# Minibinder variants against a putative pre-16S rRNA nuclease

The binder covers a surface where strands, helices and nearby loops come together on the putative pre-16S rRNA nuclease of a Verrucomicrobiota bacterium. It is a helical minibinder of 64 residues that meets this target mainly through its second and third helices.

Target sequence, possibly one domain of the full protein: MIARLLGLDYGDSRIGLAISDQLGSFAHPYRTLPSGHRVVEEIRAIVAREQISGIVIGLPRNMDGTLGSSAAKAKTFGEQLALALPAIKILFWDERLTTQEAQRALHAAGKTTRQSRKMIDQVAAQILLQNYLDSLQWARLSNA

Starting binder sequence: SEEEAFRRILEEAERLFREARRRGDRAMAKRAYLEIPVKALQQMSEEMVQRFYEALYELSARYL

Predicted starting complex, target first:
Amino acid sequence: MIARLLGLDYGDSRIGLAISDQLGSFAHPYRTLPSGHRVVEEIRAIVAREQISGIVIGLPRNMDGTLGSSAAKAKTFGEQLALALPAIKILFWDERLTTQEAQRALHAAGKTTRQSRKMIDQVAAQILLQNYLDSLQWARLSNA
Amino acid sequence: SEEEAFRRILEEAERLFREARRRGDRAMAKRAYLEIPVKALQQMSEEMVQRFYEALYELSARYL
């Protein structure tokens, strides 16, 4: 059985989503949802349609490296999702753990001045999800 | 046109995924997965990028 993961970049106005392939190797940008009262229902529909087994939520850090109000909001949203989706594993991922390839992609996406913020949010979700997927491969190799 | 960019970038992605699979080169595949979406962002409108991401997702599934 192959399980798919959803990467989630939480924001006050928008939530960026990415989705992994069926083997859990690579992340793709997926959707941007408006934050609001229907967003949990929309995520539930995506979970069912794409057969998602887990959601990885990025924890943003303040400029000084501490977790602040943005991370607290992301955690609160993750708790809301856990209640609405009890069969789905909800994971929080520290966004500081980024590969060089992911950092280059995020930097390039942030330099596009012609794109709406919602498309950049999907790339941000892709990057955090890819970071998590890479950490799983490293953990498996280290344990072998 | 952005329709032309859509086709060109998607064809580029397919060539990269195919070559990565042929070589067994997971690093090449990973670079494509991270770089192609940004290239689409740089060359297409918001609506077209969203359609492109759906097409890219379906395309990548053929090479896993």

All structures and shifts in binding described here are computational predictions, not experimental observations. Each step makes one change to the binder and compares it with the reference, the best design up to that point.

## L to F at position 34

Changing L to F at position 34 weakens predicted binding, so the starting design remains the reference. Binder L34, on the second helix, rests against target A102. The rigid aromatic ring may be too bulky here, but the variant cannot be placed reliably on the target, so its contacts are unknown.

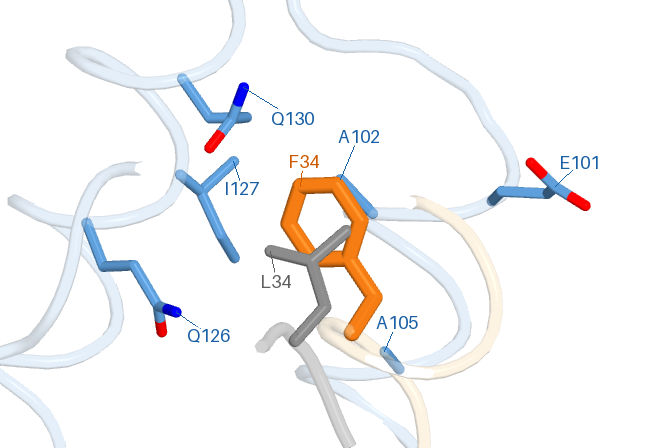
L to F at position 34, with the old side chain in gray, the new one in orange, and target E101, A102, A105, Q126, I127 and Q130 in blue. Here and below, any dashes link polar atoms that lie close in one sampled model; only those that persist from model to model count as bonds in the text.

## E to D at position 46

Predicted binding is weaker with E to D at position 46, and the change is dropped. From the third helix, binder E46 forms a salt bridge with target K118, hydrogen bonds to S116 and lies against M119. Aspartate keeps the charge but is one carbon shorter and may not reach these partners, although the variant's placement is too uncertain to confirm this.

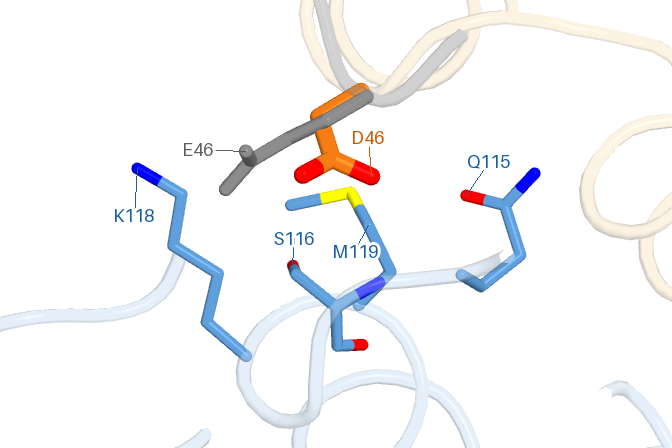
E to D at position 46, overlaid on the earlier design's pose, with target Q115, S116, K118 and M119.

## Q to W at position 50

Q to W at position 50 also gives weaker predicted binding and is set aside. Binder Q50 hydrogen bonds to target Q122 and the backbone of target Y30. No dependable model of the new complex emerges, but a large indole ring is unlikely to replace an amide that can both donate and accept hydrogen bonds.

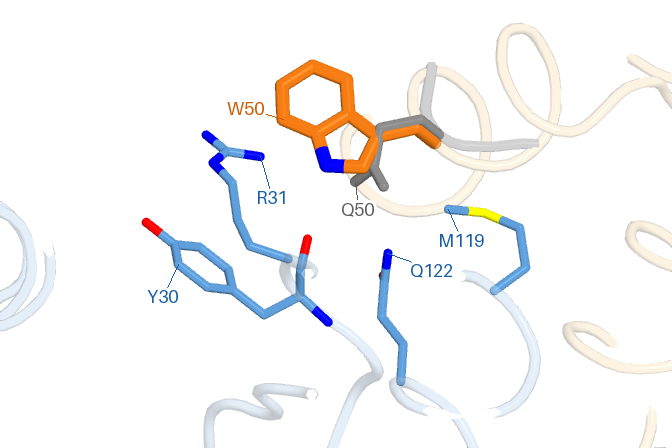
Q to W at position 50, overlaid on the earlier design's pose, with target Y30, R31, M119 and Q122.

## Y to F at position 53

With Y to F at position 53, predicted binding is stronger, and this variant becomes the reference. The tyrosine sits against target P29, while phenylalanine keeps that contact and also reaches V123. Removing the hydroxyl may let the ring settle more comfortably among these nonpolar side chains, at least in this design.

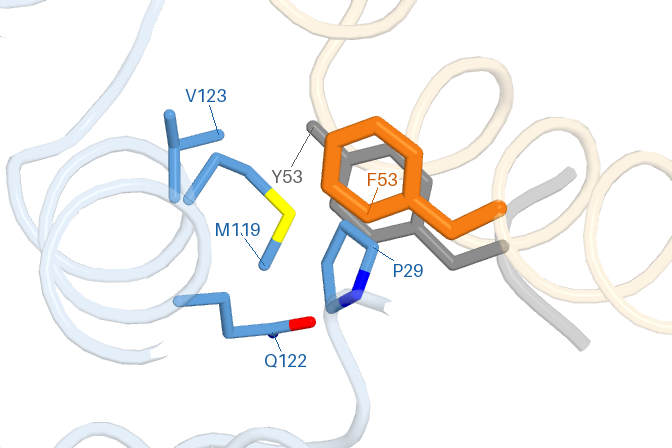
Y to F at position 53, with target P29, M119, Q122 and V123.

## R to Q at position 26

R to Q at position 26 leaves predicted binding about the same, so the reference keeps arginine. Binder R26 only grazes target S25 and F26, whereas glutamine lies more fully against F26. That closer contact with the loop brings no evident benefit.

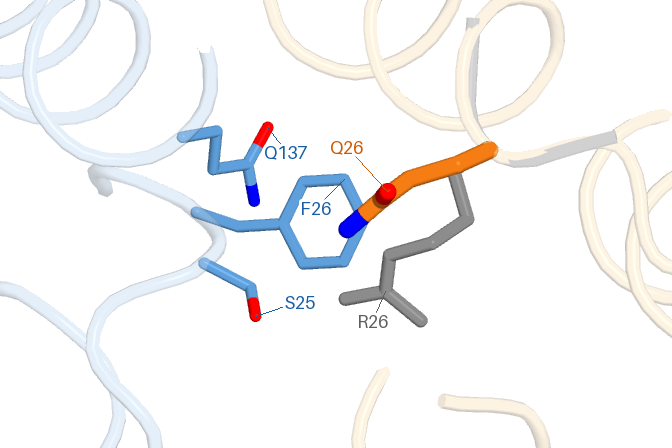
R to Q at position 26, with target S25, F26 and Q137.

## Y to N at position 57

Predicted binding holds level after Y to N at position 57, and the change is not kept. Like tyrosine, asparagine hydrogen bonds to target R4 and touches H28, but it does not reach I19. Binder F53 also loses target V123. Gains elsewhere may compensate: binder R26 adds a hydrogen bond to the target's S25 backbone and a salt bridge with D134, and binder L64 meets target L23.

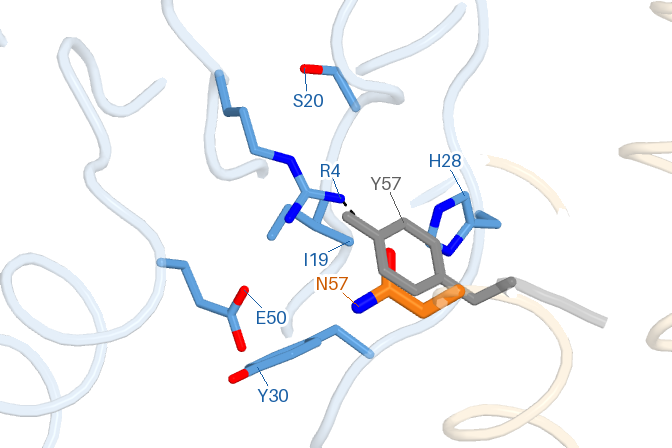
Y to N at position 57, with target R4, I19, S20, H28, Y30 and E50.

## Q to G at position 42

Changing Q to G at position 42 makes little difference to predicted binding, and the reference stands. Near the end of the binder's second helix, glutamine just brushes target T112, and glycine has a similarly faint contact with T113. There appears to be little here to lose.

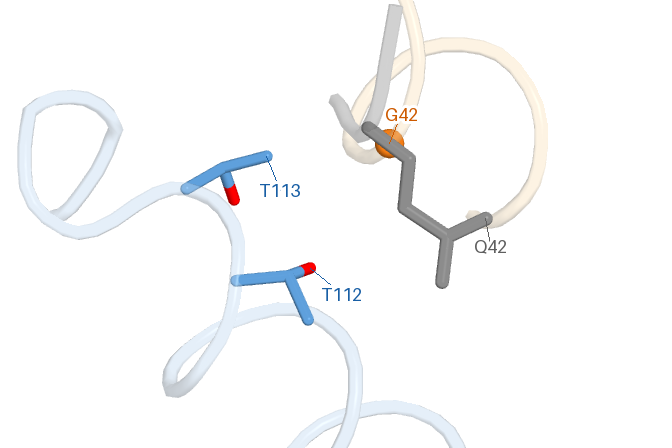
Q to G at position 42, with target T112 and T113.

## Y to I at position 33

Y to I at position 33 makes predicted binding far stronger, and it joins F53 in the new reference. Both residues lie against target F26 and H28 and make a backbone hydrogen bond with target Q126. Since the partners are the same, they do not explain the gain. One possibility is that the compact, branched isoleucine fits this surface with less crowding than a tyrosine ring.

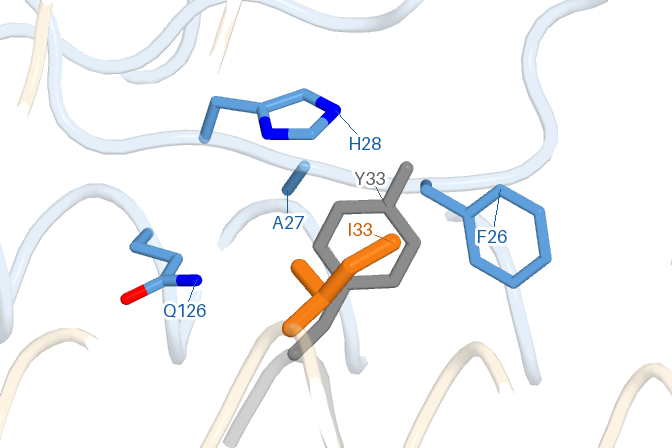
Y to I at position 33, with target F26, A27, H28 and Q126.

## S to N at position 60

Weaker predicted binding follows S to N at position 60, so serine stays. Binder S60, on the third helix, hydrogen bonds to target H28. Asparagine keeps such a bond and also presses against the histidine. The loss has no obvious cause in these contacts, though the larger amide may be harder to accommodate.

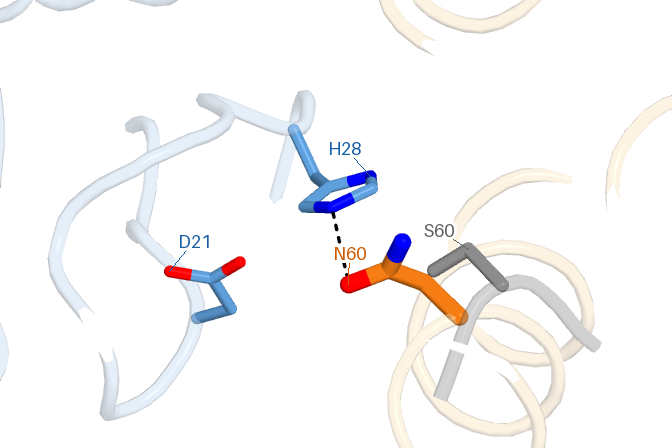
S to N at position 60, with target D21 and H28.

## R to H at position 31

After R to H at position 31, predicted binding is essentially unchanged, as is the reference. Arginine only skims target E101, while histidine forms a hydrogen bond with it. Such a bond may add little because it replaces bonds that both groups could make with water.

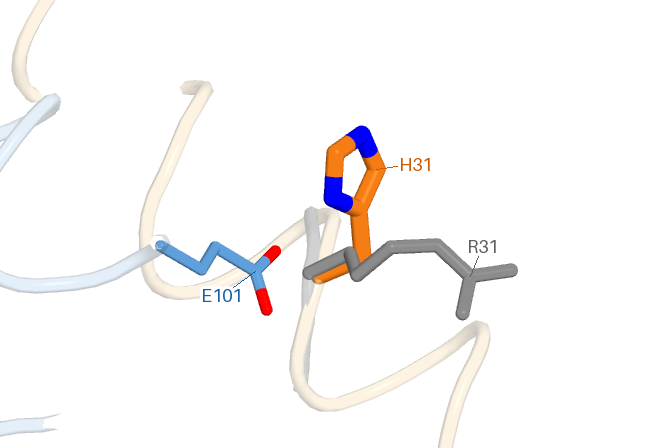
R to H at position 31, with target E101.

## F to Y at position 53

F to Y at position 53 restores the starting residue with no appreciable effect on predicted binding, and the reference retains phenylalanine. With I33 now in the binder, either ring contacts target P29 and M119. The earlier advantage of phenylalanine thus seems to depend on the surrounding design, and the hydroxyl is not always a liability.

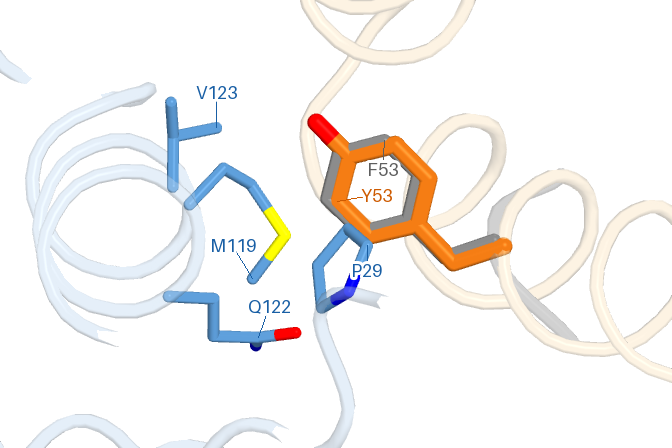
F to Y at position 53, with target P29, M119, Q122 and V123.

## L to Y at position 34

The variant with L to Y at position 34 is predicted to bind more weakly and is discarded. In the current reference, binder L34 lies against target Q126 and Q130. Tyrosine keeps these and adds E101, A102, A105 and I127. Meanwhile, binder R31 gains a backbone hydrogen bond with target E101, and binder K30 loses contact with target F26. The ring touches more of the target, but its bulk may shift the second helix out of a better fit.

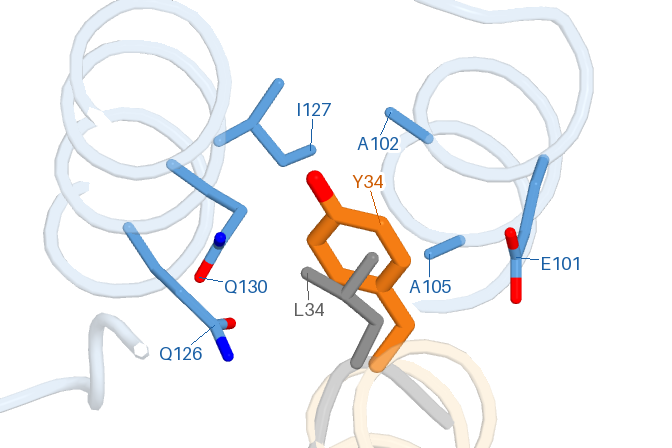
L to Y at position 34, with target E101, A102, A105, Q126, I127 and Q130.

## V to A at position 49

Predicted binding stays much the same with V to A at position 49, and valine is retained. Binder V49 rests on target M119, which the smaller alanine scarcely reaches. The contact appears dispensable, perhaps because binder L41, E46 and F53 also surround that methionine.

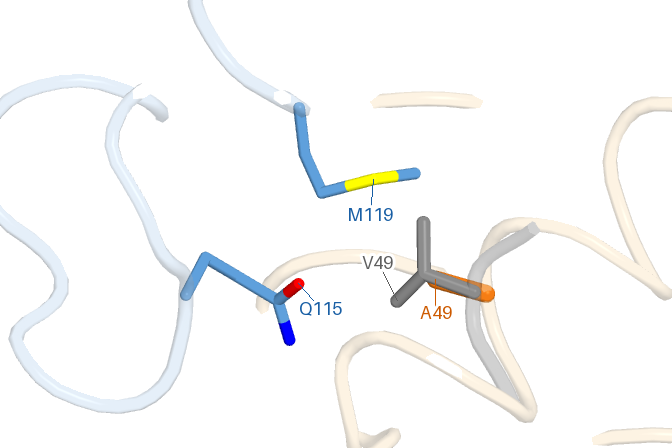
V to A at position 49, with target Q115 and M119.

## L to E at position 41

Changing L to E at position 41 makes predicted binding far weaker, and leucine stays. Binder L41 nestles against target A109 and M119. Glutamate keeps only M119, and binder E46 and V49 both lose their contact with that residue. A carboxylate is costly to bury among nonpolar groups, and it probably unsettles the whole cluster around the methionine.

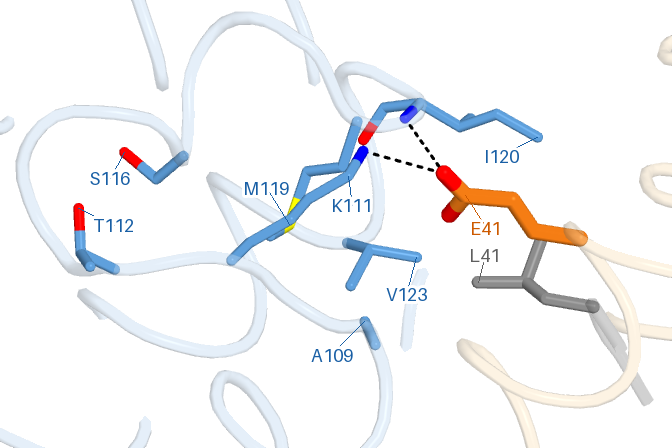
L to E at position 41, with target A109, K111, T112, S116, M119, I120 and V123.

## Y to R at position 57

Y to R at position 57 strengthens predicted binding and is carried into the reference alongside I33 and F53. Arginine preserves the tyrosine's contacts with target I19 and H28 and extends to Y30. However, the hydrogen bond to target R4 gives way to a close approach of positive charges. Binder R26 also loses contact with target F26, and binder S60 loses its hydrogen bond to target H28. The long side chain's fit across the strands may outweigh these costs, but the contacts explain the result only in part.

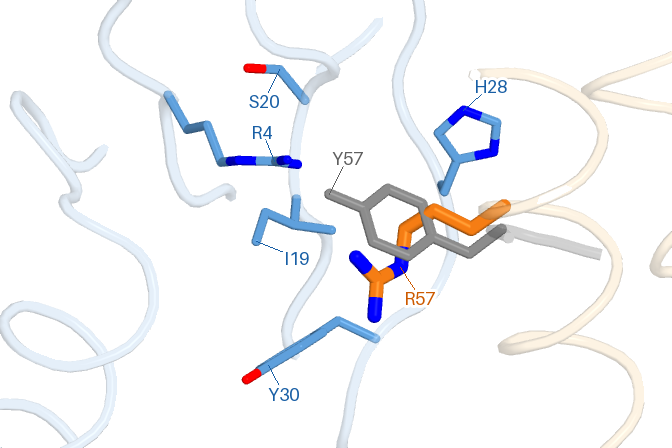
Y to R at position 57, with target R4, I19, S20, H28 and Y30.

## Q to E at position 43

Q to E at position 43 has no clear effect on predicted binding and is not adopted. Neither residue keeps a lasting contact with the target from this end of the second helix, so the added charge has no apparent partner.

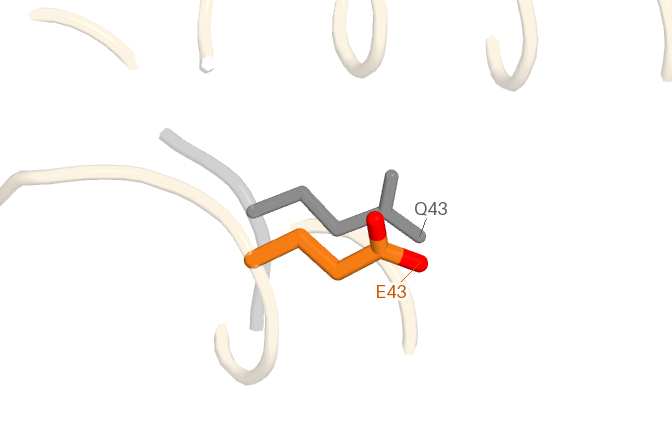
Q to E at position 43, with no target residue near enough to be drawn.

## P to H at position 37

Predicted binding is much weaker after P to H at position 37, so proline remains. Binder P37 sits against target P29. Histidine keeps that contact and hydrogen bonds to target Q126, but binder I33 loses its backbone hydrogen bond with Q126 and binder L34 no longer touches it. Binder Q50 also parts from target M119.

The larger side chain probably disturbs the close seating of the helix. Binder R26 gains interactions with target S25, F26 and D134, but these do not make up the difference.

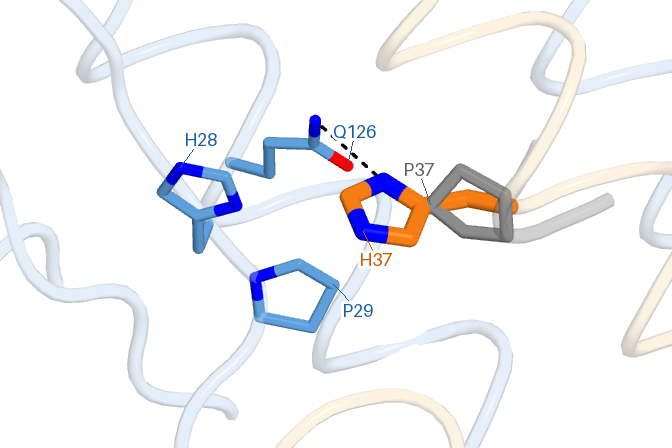
P to H at position 37, with target H28, P29 and Q126.

## L to K at position 34

L to K at position 34 weakens predicted binding and is not carried forward. Lysine trades the leucine's contacts with target Q126 and Q130 for a salt bridge with E101. Binder K30 loses target Q130, and binder V38 loses target A108 and A109. New hydrogen bonds link binder K30 to target Q137 and binder S60 to target H28, but the polar gains seem not to repay the lost packing. Taken with the aromatic variants, this suggests a site suited to a medium-sized aliphatic side chain.

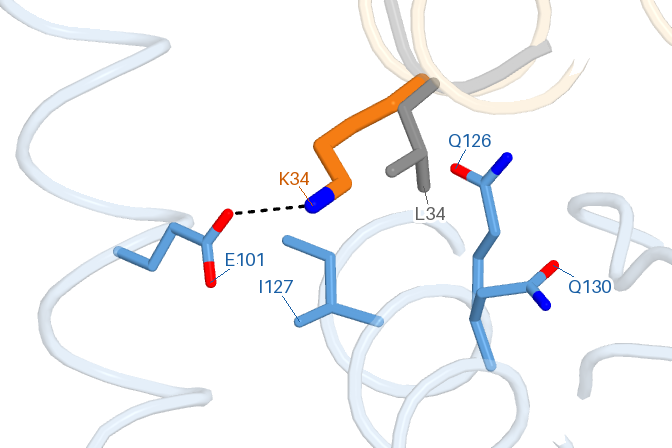
L to K at position 34, with target E101, Q126, I127 and Q130.

## Q to E at position 42

With Q to E at position 42, predicted binding is comparable to that of the reference, which keeps glutamine. Binder Q42 makes only glancing contact with target T112 and R114, and glutamate merely brushes R114. Despite the opposite charges, no salt bridge appears.

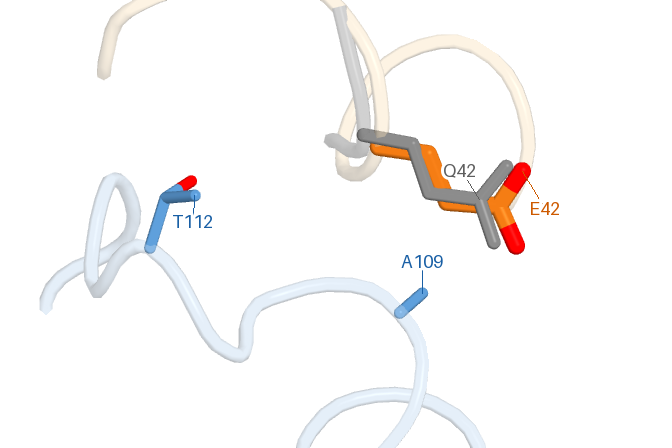
Q to E at position 42, with target A109 and T112.

## The combined changes

The best design carries Y to I at position 33, Y to F at position 53 and Y to R at position 57. Its predicted binding is far stronger than that of the starting design, and its interface is modelled with confidence.

Final binder sequence: SEEEAFRRILEEAERLFREARRRGDRAMAKRAILEIPVKALQQMSEEMVQRFFEALRELSARYL

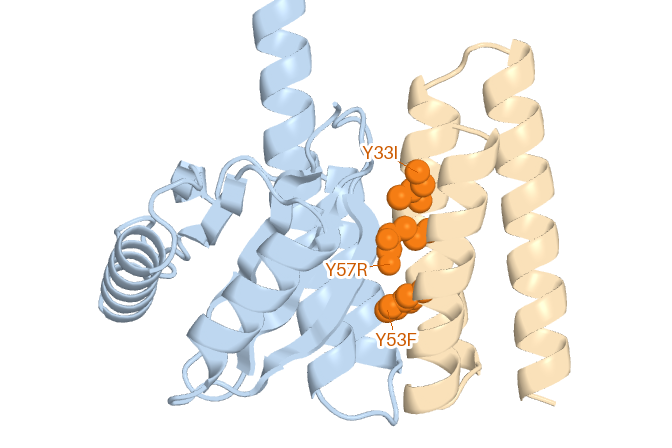
The whole final complex, with the target in pale blue, the binder in pale orange and the side chains that differ from the start as orange spheres.

## What this target wants from a binder

On the binder's second helix, the predictions favor a compact nonpolar face. Binder I33, the source of the largest gain, covers target F26 and H28. Binder L34 lies against target Q126 and Q130, binder P37 against target P29, and binder L41 against target A109 and M119. Binder V38 on the target's alanines and the salt bridge from binder K30 to target D134 extend this interface, though neither position is varied here.

On the third helix, the predictions favor polar side chains with suitable reach: glutamate at position 46 for target S116 and K118, glutamine at 50 for target Y30 and Q122, and arginine at 57 across target I19, H28 and Y30. An aromatic ring at 53 suits target P29 and M119, with phenylalanine matching or exceeding tyrosine depending on context. Binder positions 26, 31, 42, 43 and 49 tolerate the changes tried without benefiting from them.

The predictions argue most strongly against a negative charge at binder position 41 and histidine at 37. They also disfavor aromatic rings or lysine at 34, a shorter acid at 46, tryptophan at 50 and asparagine at 60. In these models, preserving the close fit of the nonpolar face appears to matter more than adding a hydrogen bond or salt bridge.